A nanobody against the Liberibacter protein lam_914

Our target is lam_914, a UPF0235 protein from Liberibacter, and what we have here may be one domain of it.

The target sequence is: MFIIDVQIISNAKRSGLVSLKILQNSSVYIKIKVNSPPEKGKANQEMIKMLSKILSVKKSSIKIISGERISSKKLHIDANKKDLMEILEQQI

Our starting binder is a nanobody of 122 residues: QVQLVESGGGLVQPGGSLRLSCAASGFSISDANMGWYRQAPGKQRELVARFIYGVPTTYADSVKGRFTISGDNAKNTVYLQMNSLKPEDTAVYYCNALVADESSGEPYTDYWGQGTQVTVSS

Predicted complex (target, then binder):
């Protein structure tokens, strides 16, 4: 079980990863900008697509567990924590 | 059917440059996690550079400032520009793609090219 904190910036001109931080306690904070508007889950869908590519996991392995309707979210990633941390550390 | 075709390897003197190409078919590079790896004789295969659309590129420390990875969506091709080449860069270079197919029961599928030899010697 692996939980990350994500902040979305919606209505950006271009989608992209804004920042990625790994704290000393292994907490992960990711800021993402998306082109989609926040309405009707569109920004959330684009966020999940981008994280799926970054983490090399299926979109269905990524669940929003808190903050579905606001910019600051907690996501559960159904994958091995050690494997995910290796991928994230390569991205830094 | 997914294919990755590398080209651009060869023999070059120290300080020289080469540009590797990885032409992809069967998927769009904009939907994939693309990378270049290399393997020197007797060594483990190592990540050289990674390219994901919308994500800052990453490089191995040993190549930062000398190598640049890029993508061309129109040609569905990923490039590795290698400048200031050193003998330590001698290796077989492999293109890699992690491709998601949400309609399958499998996670990402890991695809590799056949590799292209880069030799840096005086």
């Amino acid at each position: 079980m692996f939980i990350i904190d994500v902040q979305i910036i919606s209505n950006a001109k271009r989608s992209g990863l804004v920042s990625l931080k790994i704290l000393q306690n292994s907490s992960v904070y990711i800021k993402i900008k998306v082109n989609s508007p926040p309405e009707k889950g569109k920004a959330n869908q684009e966020m999940i697509k981008m994280l799926s590519k970054i983490l090399s996991v299926k979109k269905s392995s990524i669940k929003i567990i808190s903050g579905e309707r606001i910019s600051s979210k907690k996501l559960h990633i159904d994958a091995n924590k050690k494997d995910l941390m290796e991928i994230l550390e390569q991205q830094i | 059917q997914v294919q990755l075709v590398e080209s651009g390897g060869g023999l070059v003197q120290p300080g020289g440059s080469l540009r590797l190409s990885c032409a992809a078919s069967g998927f769009s590079i904009s939907d994939a996690n693309m990378g270049w790896y290399r393997q020197a004789p007797g060594k483990q295969r190592e990540l050289v550079a990674r390219f994901i659309y919308g994500v800052p590129t990453t490089y191995a420390d040993s190549v930062k400032g000398r190598f640049t990875i890029s993508g061309d969506n129109a040609k569905n091709t990923v490039y590795l520009q290698m400048n200031s080449l050193k003998p330590e860069d001698t290796a077989v270079y492999y293109c890699n793609a992690l491709v998601a197919d949400e309609s399958s029961g499998e996670p990402y599928t890991d695809y590799w090219g056949q590799g292209t030899q880069v030799t840096v010697s005086s």

The site takes in a largely helical stretch of the target from Lys49 to Ser60, the nearby Ser15, Gly16 and Leu17, and the helical residues Ile87, Gln90 and Gln91. Numbering runs sequentially along each chain and follows no antibody scheme. All structures and outcomes here are computed, and none is measured. Each mutant is compared with the best design so far, which I call the reference. Edits are always to the nanobody, and the partners I name belong to the target.

We begin with Asn33Trp in CDR1, which is predicted to disfavor binding. Neither the starting nanobody nor this mutant has a reliable placement on the target, so we have no contacts to explain the difference. We keep Asn33.

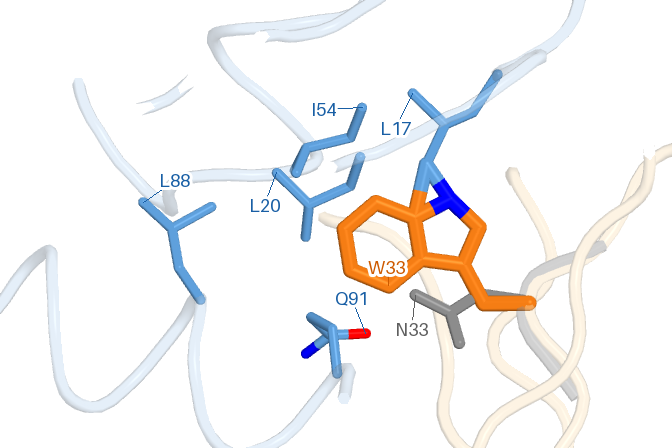
Asn33Trp, with the old binder laid onto the new pose, showing the old side chain in gray, the new one in orange, and target Leu17, Leu20, Ile54, Leu88 and Gln91 in blue. Here and below, any dashes link polar atoms that lie close in one sampled model; some don't hold up in repeat predictions, and the text doesn't count them.

Next is Ser30Asp, also in CDR1, and the predicted verdict is stabilizing for binding. The nanobody now settles onto the target, with Asp30 just grazing Lys53. A negative charge plausibly suits this lysine-rich surface, though so light a contact hardly explains the gain. This mutant becomes the reference.

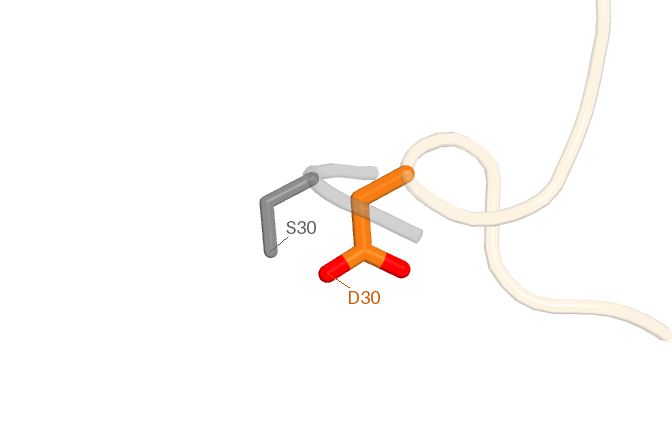
Ser30Asp, with no target residue close enough to be drawn.

Carrying Asn33Tyr + Gly54Ser + Asp101Glu + Ser104Asp, the nanobody is predicted to bind far more weakly, and it loses its defined position. In the reference, Asn33 brushes Lys53, Ile54, Ser56 and Ile87, while Gly54 in CDR2 makes a backbone-to-backbone hydrogen bond with Leu17. In CDR3, Asp101 skims Lys58 and Ser104 makes a backbone hydrogen bond to it. Tyrosine may be too bulky, or glycine's flexibility may be needed, but we cannot single out an edit. All are dropped.

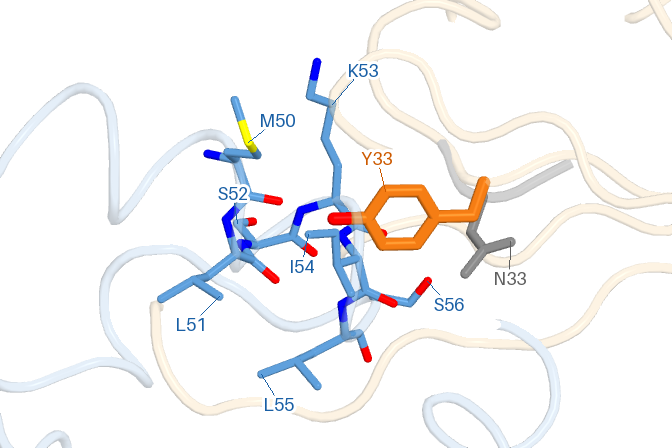
Asn33Tyr, laid onto the earlier pose, beside target residues Met50 through Ser56.

Applied to the reference, Asn33Gln + Thr58Val + Val99Leu + Ala100Leu is predicted to favor binding. Gln33, a carbon longer than asparagine, hydrogen-bonds to Ser56 and the backbone of Lys53. In CDR2, Thr58 had a hydrogen bond to the Gln90 backbone and leaned on Gln91; Val58 lies against both. Leu100 rests on Ser52 and Lys53 where alanine met Val57, and position 99 has no lasting contact either way.

Elsewhere, the binder's Ile52 gains packing against Ile54 and Pro56 gains a backbone hydrogen bond to Gln91, while Glu102 and Pro107 lose their bonds to the backbones of Lys59 and Lys58. The credit belongs to the set, and we carry all four edits forward.

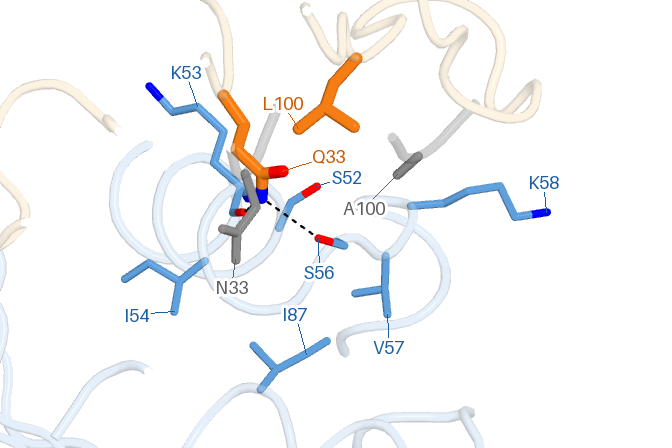
Asn33Gln and Ala100Leu among target Ser52, Lys53, Ile54, Ser56, Val57, Lys58 and Ile87.

For Asp31Glu + Tyr53Ser + Pro56Leu + Leu98Ile, the prediction is strongly destabilizing for binding, with no dependable placement left. Asp31 had only brushed Lys49 and Lys53, and Tyr53 had brushed Arg14. The firmer contacts came from Pro56, against Leu17 and bonded to Gln91, and from Leu98, against Ser56. Losing the proline's rigid shape is one possible cause among several. The reference stands.

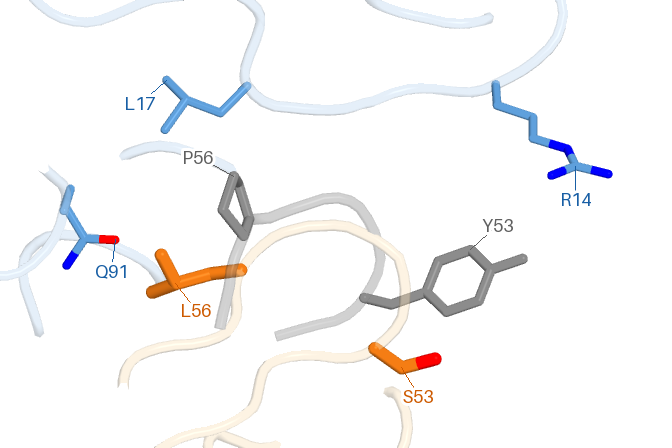
Pro56Leu and Tyr53Ser with target Arg14, Leu17 and Gln91.

With Ile52Trp + Glu106Asp, we expect a much weaker binder, and again the model cannot place it reliably. Ile52 in CDR2 sits against Lys53 and Ile54, whereas Glu106 in CDR3 only skims Lys58. I suspect tryptophan crowds the target's helix, but neither edit is tested alone. We keep neither.

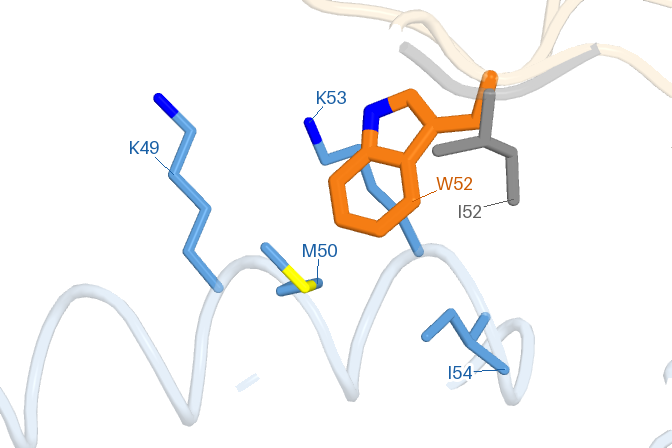
Ile52Trp, laid onto the earlier pose, with target Lys49, Met50, Lys53 and Ile54.

Thr57Pro, in CDR2, favors binding in the prediction. Neither residue makes a sustained contact with the target, so the contacts offer no explanation. Proline restricts the backbone and may hold its neighbors, Pro56 and Val58, in a useful shape. The edit joins the reference.

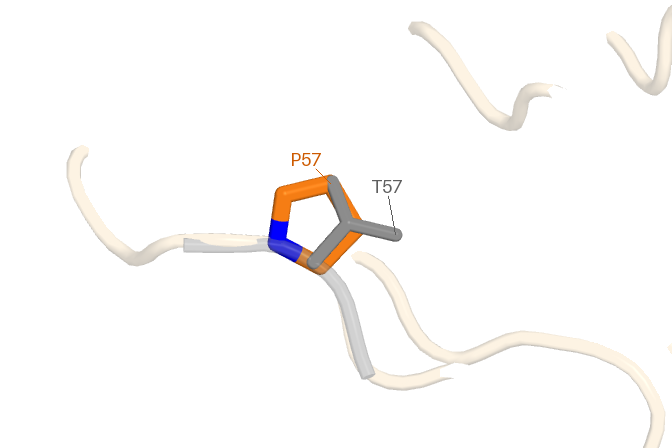
Thr57Pro, with no target residue near enough to appear.

Now take Tyr53Ser + Tyr108His, which is computed to be stabilizing for binding. Tyr53 in CDR2 had grazed Arg14, and Tyr108 in CDR3 had grazed Ser56; their replacements keep no regular contact. The visible gain is at Glu102, which now lies against Lys58 and hydrogen-bonds to Ser60 and the Lys59 backbone. Perhaps smaller side chains let CDR3 settle closer. Both edits are kept, and notice that Tyr53Ser was also part of an earlier set that fared badly.

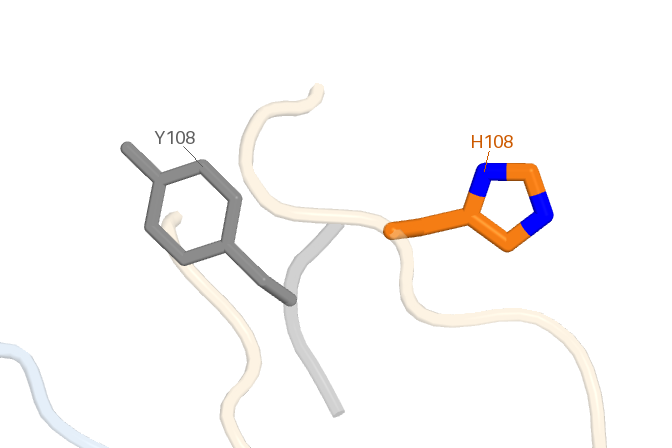
Tyr108His, with the old binder laid onto the new pose and no target residue in drawing range.

Carrying Val55Thr, the nanobody is predicted to be a far weaker binder, with no settled position. Val55 in CDR2 nestles among Leu17, Met50, Ile54 and Gln91. Threonine has nearly the same shape but swaps a methyl for a hydroxyl, so the likely cost is burying a polar group in a mostly hydrophobic pocket. Valine stays.

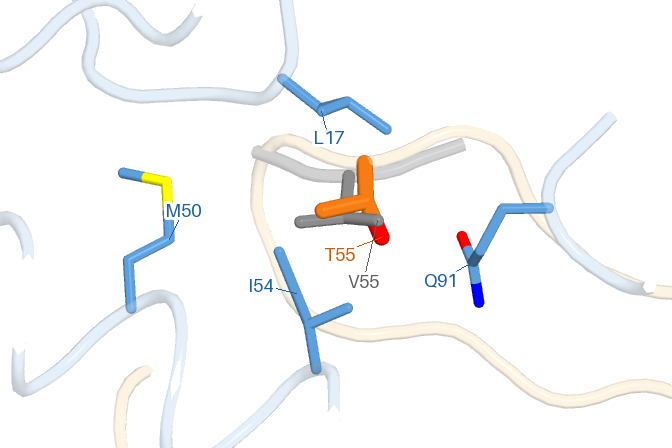
Val55Thr among target Leu17, Met50, Ile54 and Gln91.

Asp30Ser + Leu100Ala, which restores two starting residues, is expected to disfavor binding strongly. By now, Asp30 forms a salt bridge with Lys49 and Leu100 lies against Ser56 and Val57. Serine keeps the backbone hydrogen bond to Lys53 but loses the salt bridge, and alanine makes no stable contact. Glu102 also lets go of Lys58 and the backbones of Lys59 and Ser60. Lost charge and lost packing may both contribute, and the reference stands.

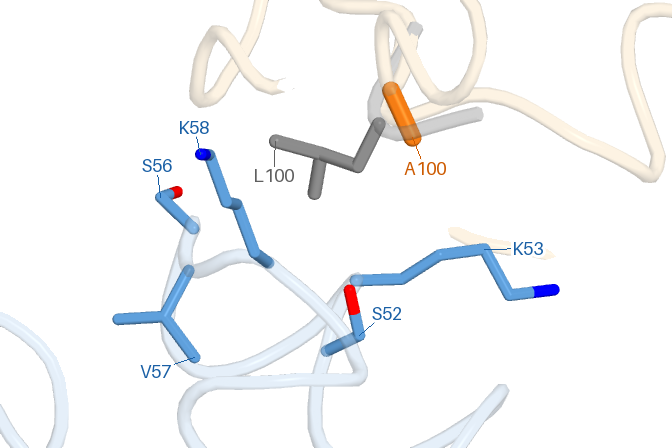
Leu100Ala with target Ser52, Lys53, Ser56, Val57 and Lys58.

The mutant Asp30Glu + Arg50Lys + Ile52Tyr + Val55Trp is modelled as severely destabilizing for binding, and its placement becomes uncertain. The first two edits keep their charges but alter the geometry available for the Lys49 salt bridge and for Arg50's hydrogen bond to Gln90. The others put large rings where compact side chains met Ile54. Crowding is plausible, though we cannot divide the blame. None is kept.

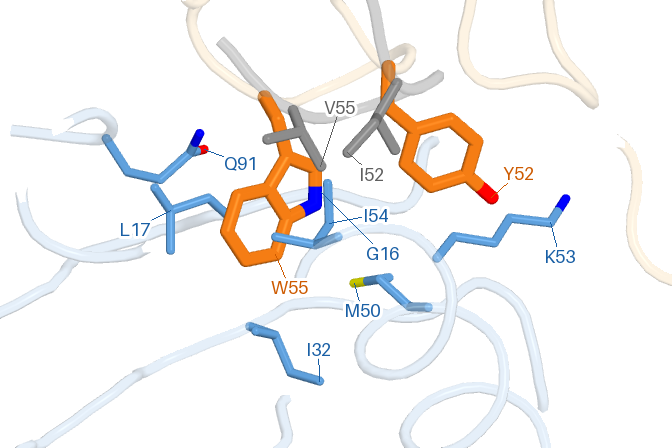
Val55Trp and Ile52Tyr with target Gly16, Leu17, Ile32, Met50, Lys53, Ile54 and Gln91.

With Gln33Ile, the nanobody is probably a weaker binder than the reference, by our prediction. Isoleucine rests against Lys53, but it cannot make glutamine's hydrogen bonds to that residue's backbone and to Ser56. Ile52 also loses Ile54, Val58 loses Gln90, and Glu102 loses its bond to the Ser60 backbone. The amide seems to help seat the whole interface, so we retain it.

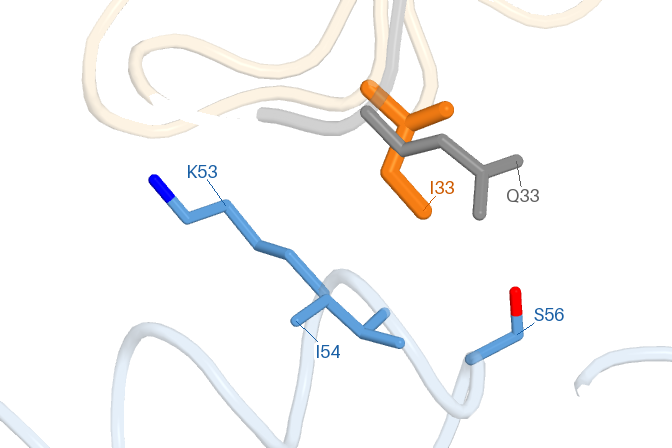
Gln33Ile beside target Lys53, Ile54 and Ser56.

Applied to the reference, Leu100Arg is computed to disfavor binding. Arginine keeps leucine's packing against Ser56 and Val57 and even adds a hydrogen bond to the Ser56 backbone, so the contacts alone don't explain this. A positive charge near the target's lysines may cost more than that bond returns. Leucine stays.

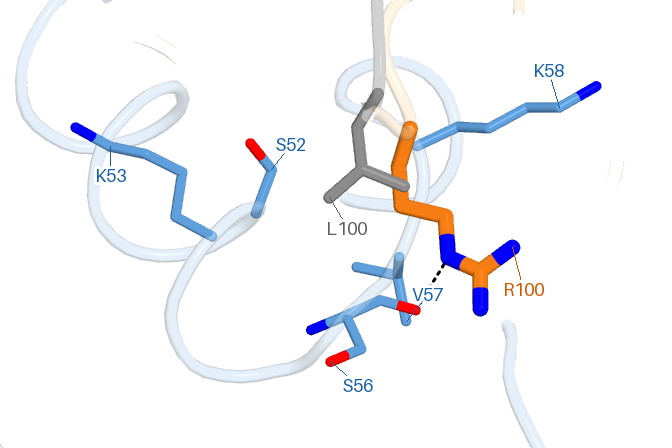
Leu100Arg with target Ser52, Lys53, Ser56, Val57 and Lys58.

For Gln33Leu, the predicted verdict is heavily destabilizing for binding, and no clear binding position remains. Like isoleucine, leucine has no side-chain group to bond with Ser56 or the Lys53 backbone, which again suggests this spot needs a polar partner. Why leucine fares worse than isoleucine is unclear. We keep Gln33.

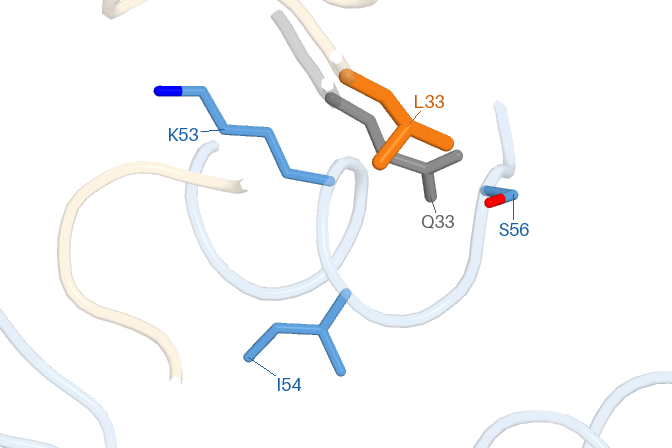
Gln33Leu beside target Lys53, Ile54 and Ser56.

Carrying Arg50Ser + Ile52Leu + Gly54Arg + Leu98Phe, the binder is expected to be much weaker and cannot be placed with confidence. Each edit alters a contact residue: Arg50 bonds to Gln90, Ile52 meets Lys53 and Ile54, Gly54 pairs with the Leu17 backbone, and Leu98 lies on Ser56. Shortening the arginine or adding bulk at the glycine could each be enough. We discard the set.

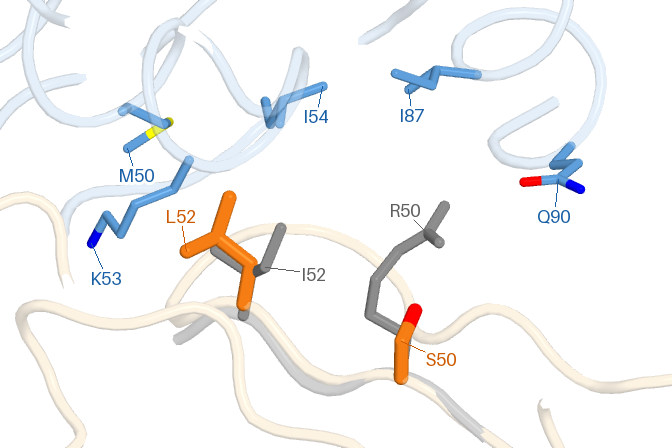
Ile52Leu and Arg50Ser, laid onto the earlier pose, with target Met50, Lys53, Ile54, Ile87 and Gln90.

Val55Phe is predicted to disfavor binding sharply, and it too leaves the placement unresolved. Phenylalanine is hydrophobic, but it is probably too large for valine's space among Leu17, Met50, Ile54 and Gln91. Together with threonine, this suggests the pocket selects for both size and nonpolar character. Val55 remains.

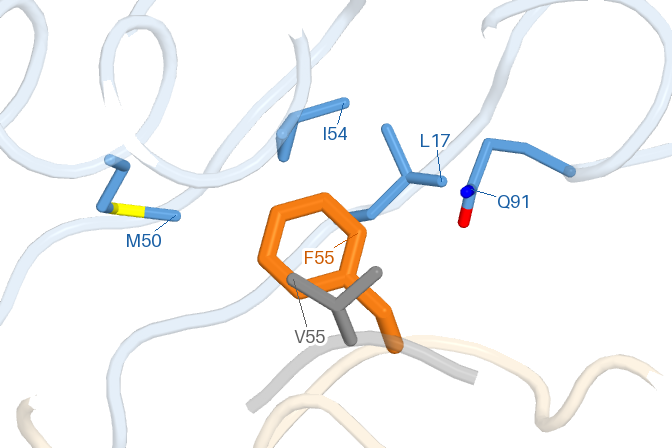
Val55Phe among target Leu17, Met50, Ile54 and Gln91.

We turn to Val58Thr, which is modelled as destabilizing for binding. Valine lies against both Gln90 and Gln91, while threonine keeps only Gln91. This reversal isolates one of the four edits we adopted together, and it supports valine's contribution, presumably through nonpolar contact with the glutamines' carbon chains. We keep valine.

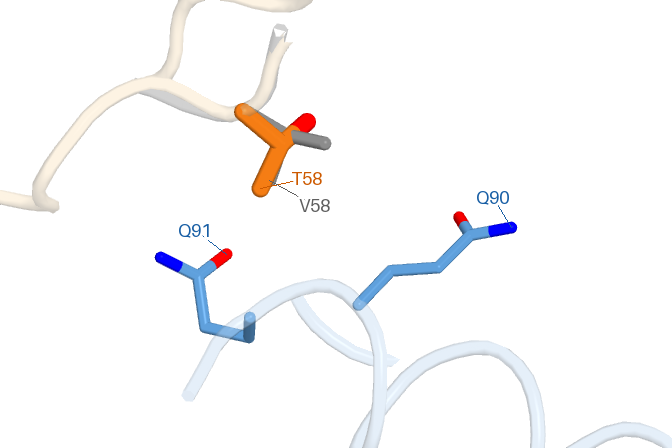
Val58Thr with target Gln90 and Gln91.

With Val58Tyr, the prediction is a weaker binder than the reference. Tyrosine keeps Gln90 but loses Gln91, and Glu102 loses its bond to the Ser60 backbone. Both replacements meet only one glutamine, so valine's advantage appears to be spanning the pair. The reference is unchanged.

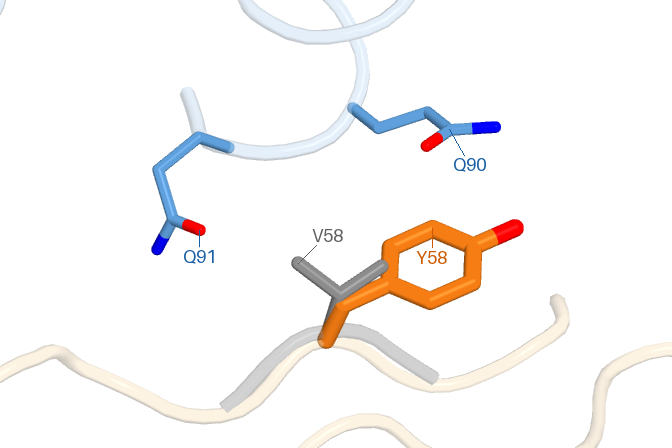
Val58Tyr with target Gln90 and Gln91.

Applied to the reference, Arg50Ala in CDR2 is expected to disfavor binding greatly, and the nanobody no longer finds a dependable position. Alanine cannot make arginine's hydrogen bond to Gln90. That is a large effect for one bond, so the long side chain may also support the surrounding structure. Arg50 stays.

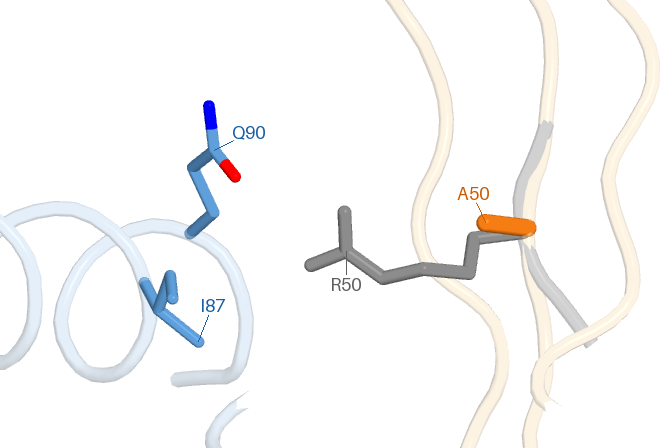
Arg50Ala, laid onto the earlier pose, with target Ile87 and Gln90.

Our best design therefore carries Ser30Asp + Asn33Gln + Tyr53Ser + Thr57Pro + Thr58Val + Val99Leu + Ala100Leu + Tyr108His. It is predicted to bind far better than the start, with moderate confidence in the modelled interface.

Its sequence is: QVQLVESGGGLVQPGGSLRLSCAASGFSIDDAQMGWYRQAPGKQRELVARFISGVPPVYADSVKGRFTISGDNAKNTVYLQMNSLKPEDTAVYYCNALLLDESSGEPHTDYWGQGTQVTVSS

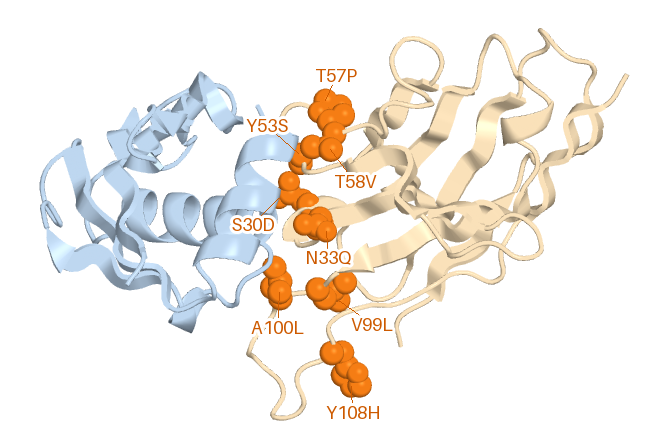
The whole final complex, with the target in pale blue, the binder in pale orange, and side chains that differ from the start as orange spheres.

So what does this target want? In CDR1, the predictions favor negative charge facing Lys49, where both Asp30 and Asp31 end up forming salt bridges, and glutamine at 33 to bond with Ser56 and the Lys53 backbone. In CDR2, they favor compact, nonpolar valines at 55, in the pocket of Leu17, Met50 and Ile54, and at 58, across Gln90 and Gln91, along with Arg50 reaching Gln90 and proline at 57. Ile52, Gly54 and Pro56 complete that face, though they are only ever changed alongside other residues. In CDR3, the favored design has leucines at 98 and 100 against the target's Ser56 and Val57, and Glu102 engaging Lys58 through Ser60.

The predictions argue against hydrophobic replacements for Gln33, hydroxyls or aromatic rings at 55 and 58, trimming Arg50, and a positive charge at 100.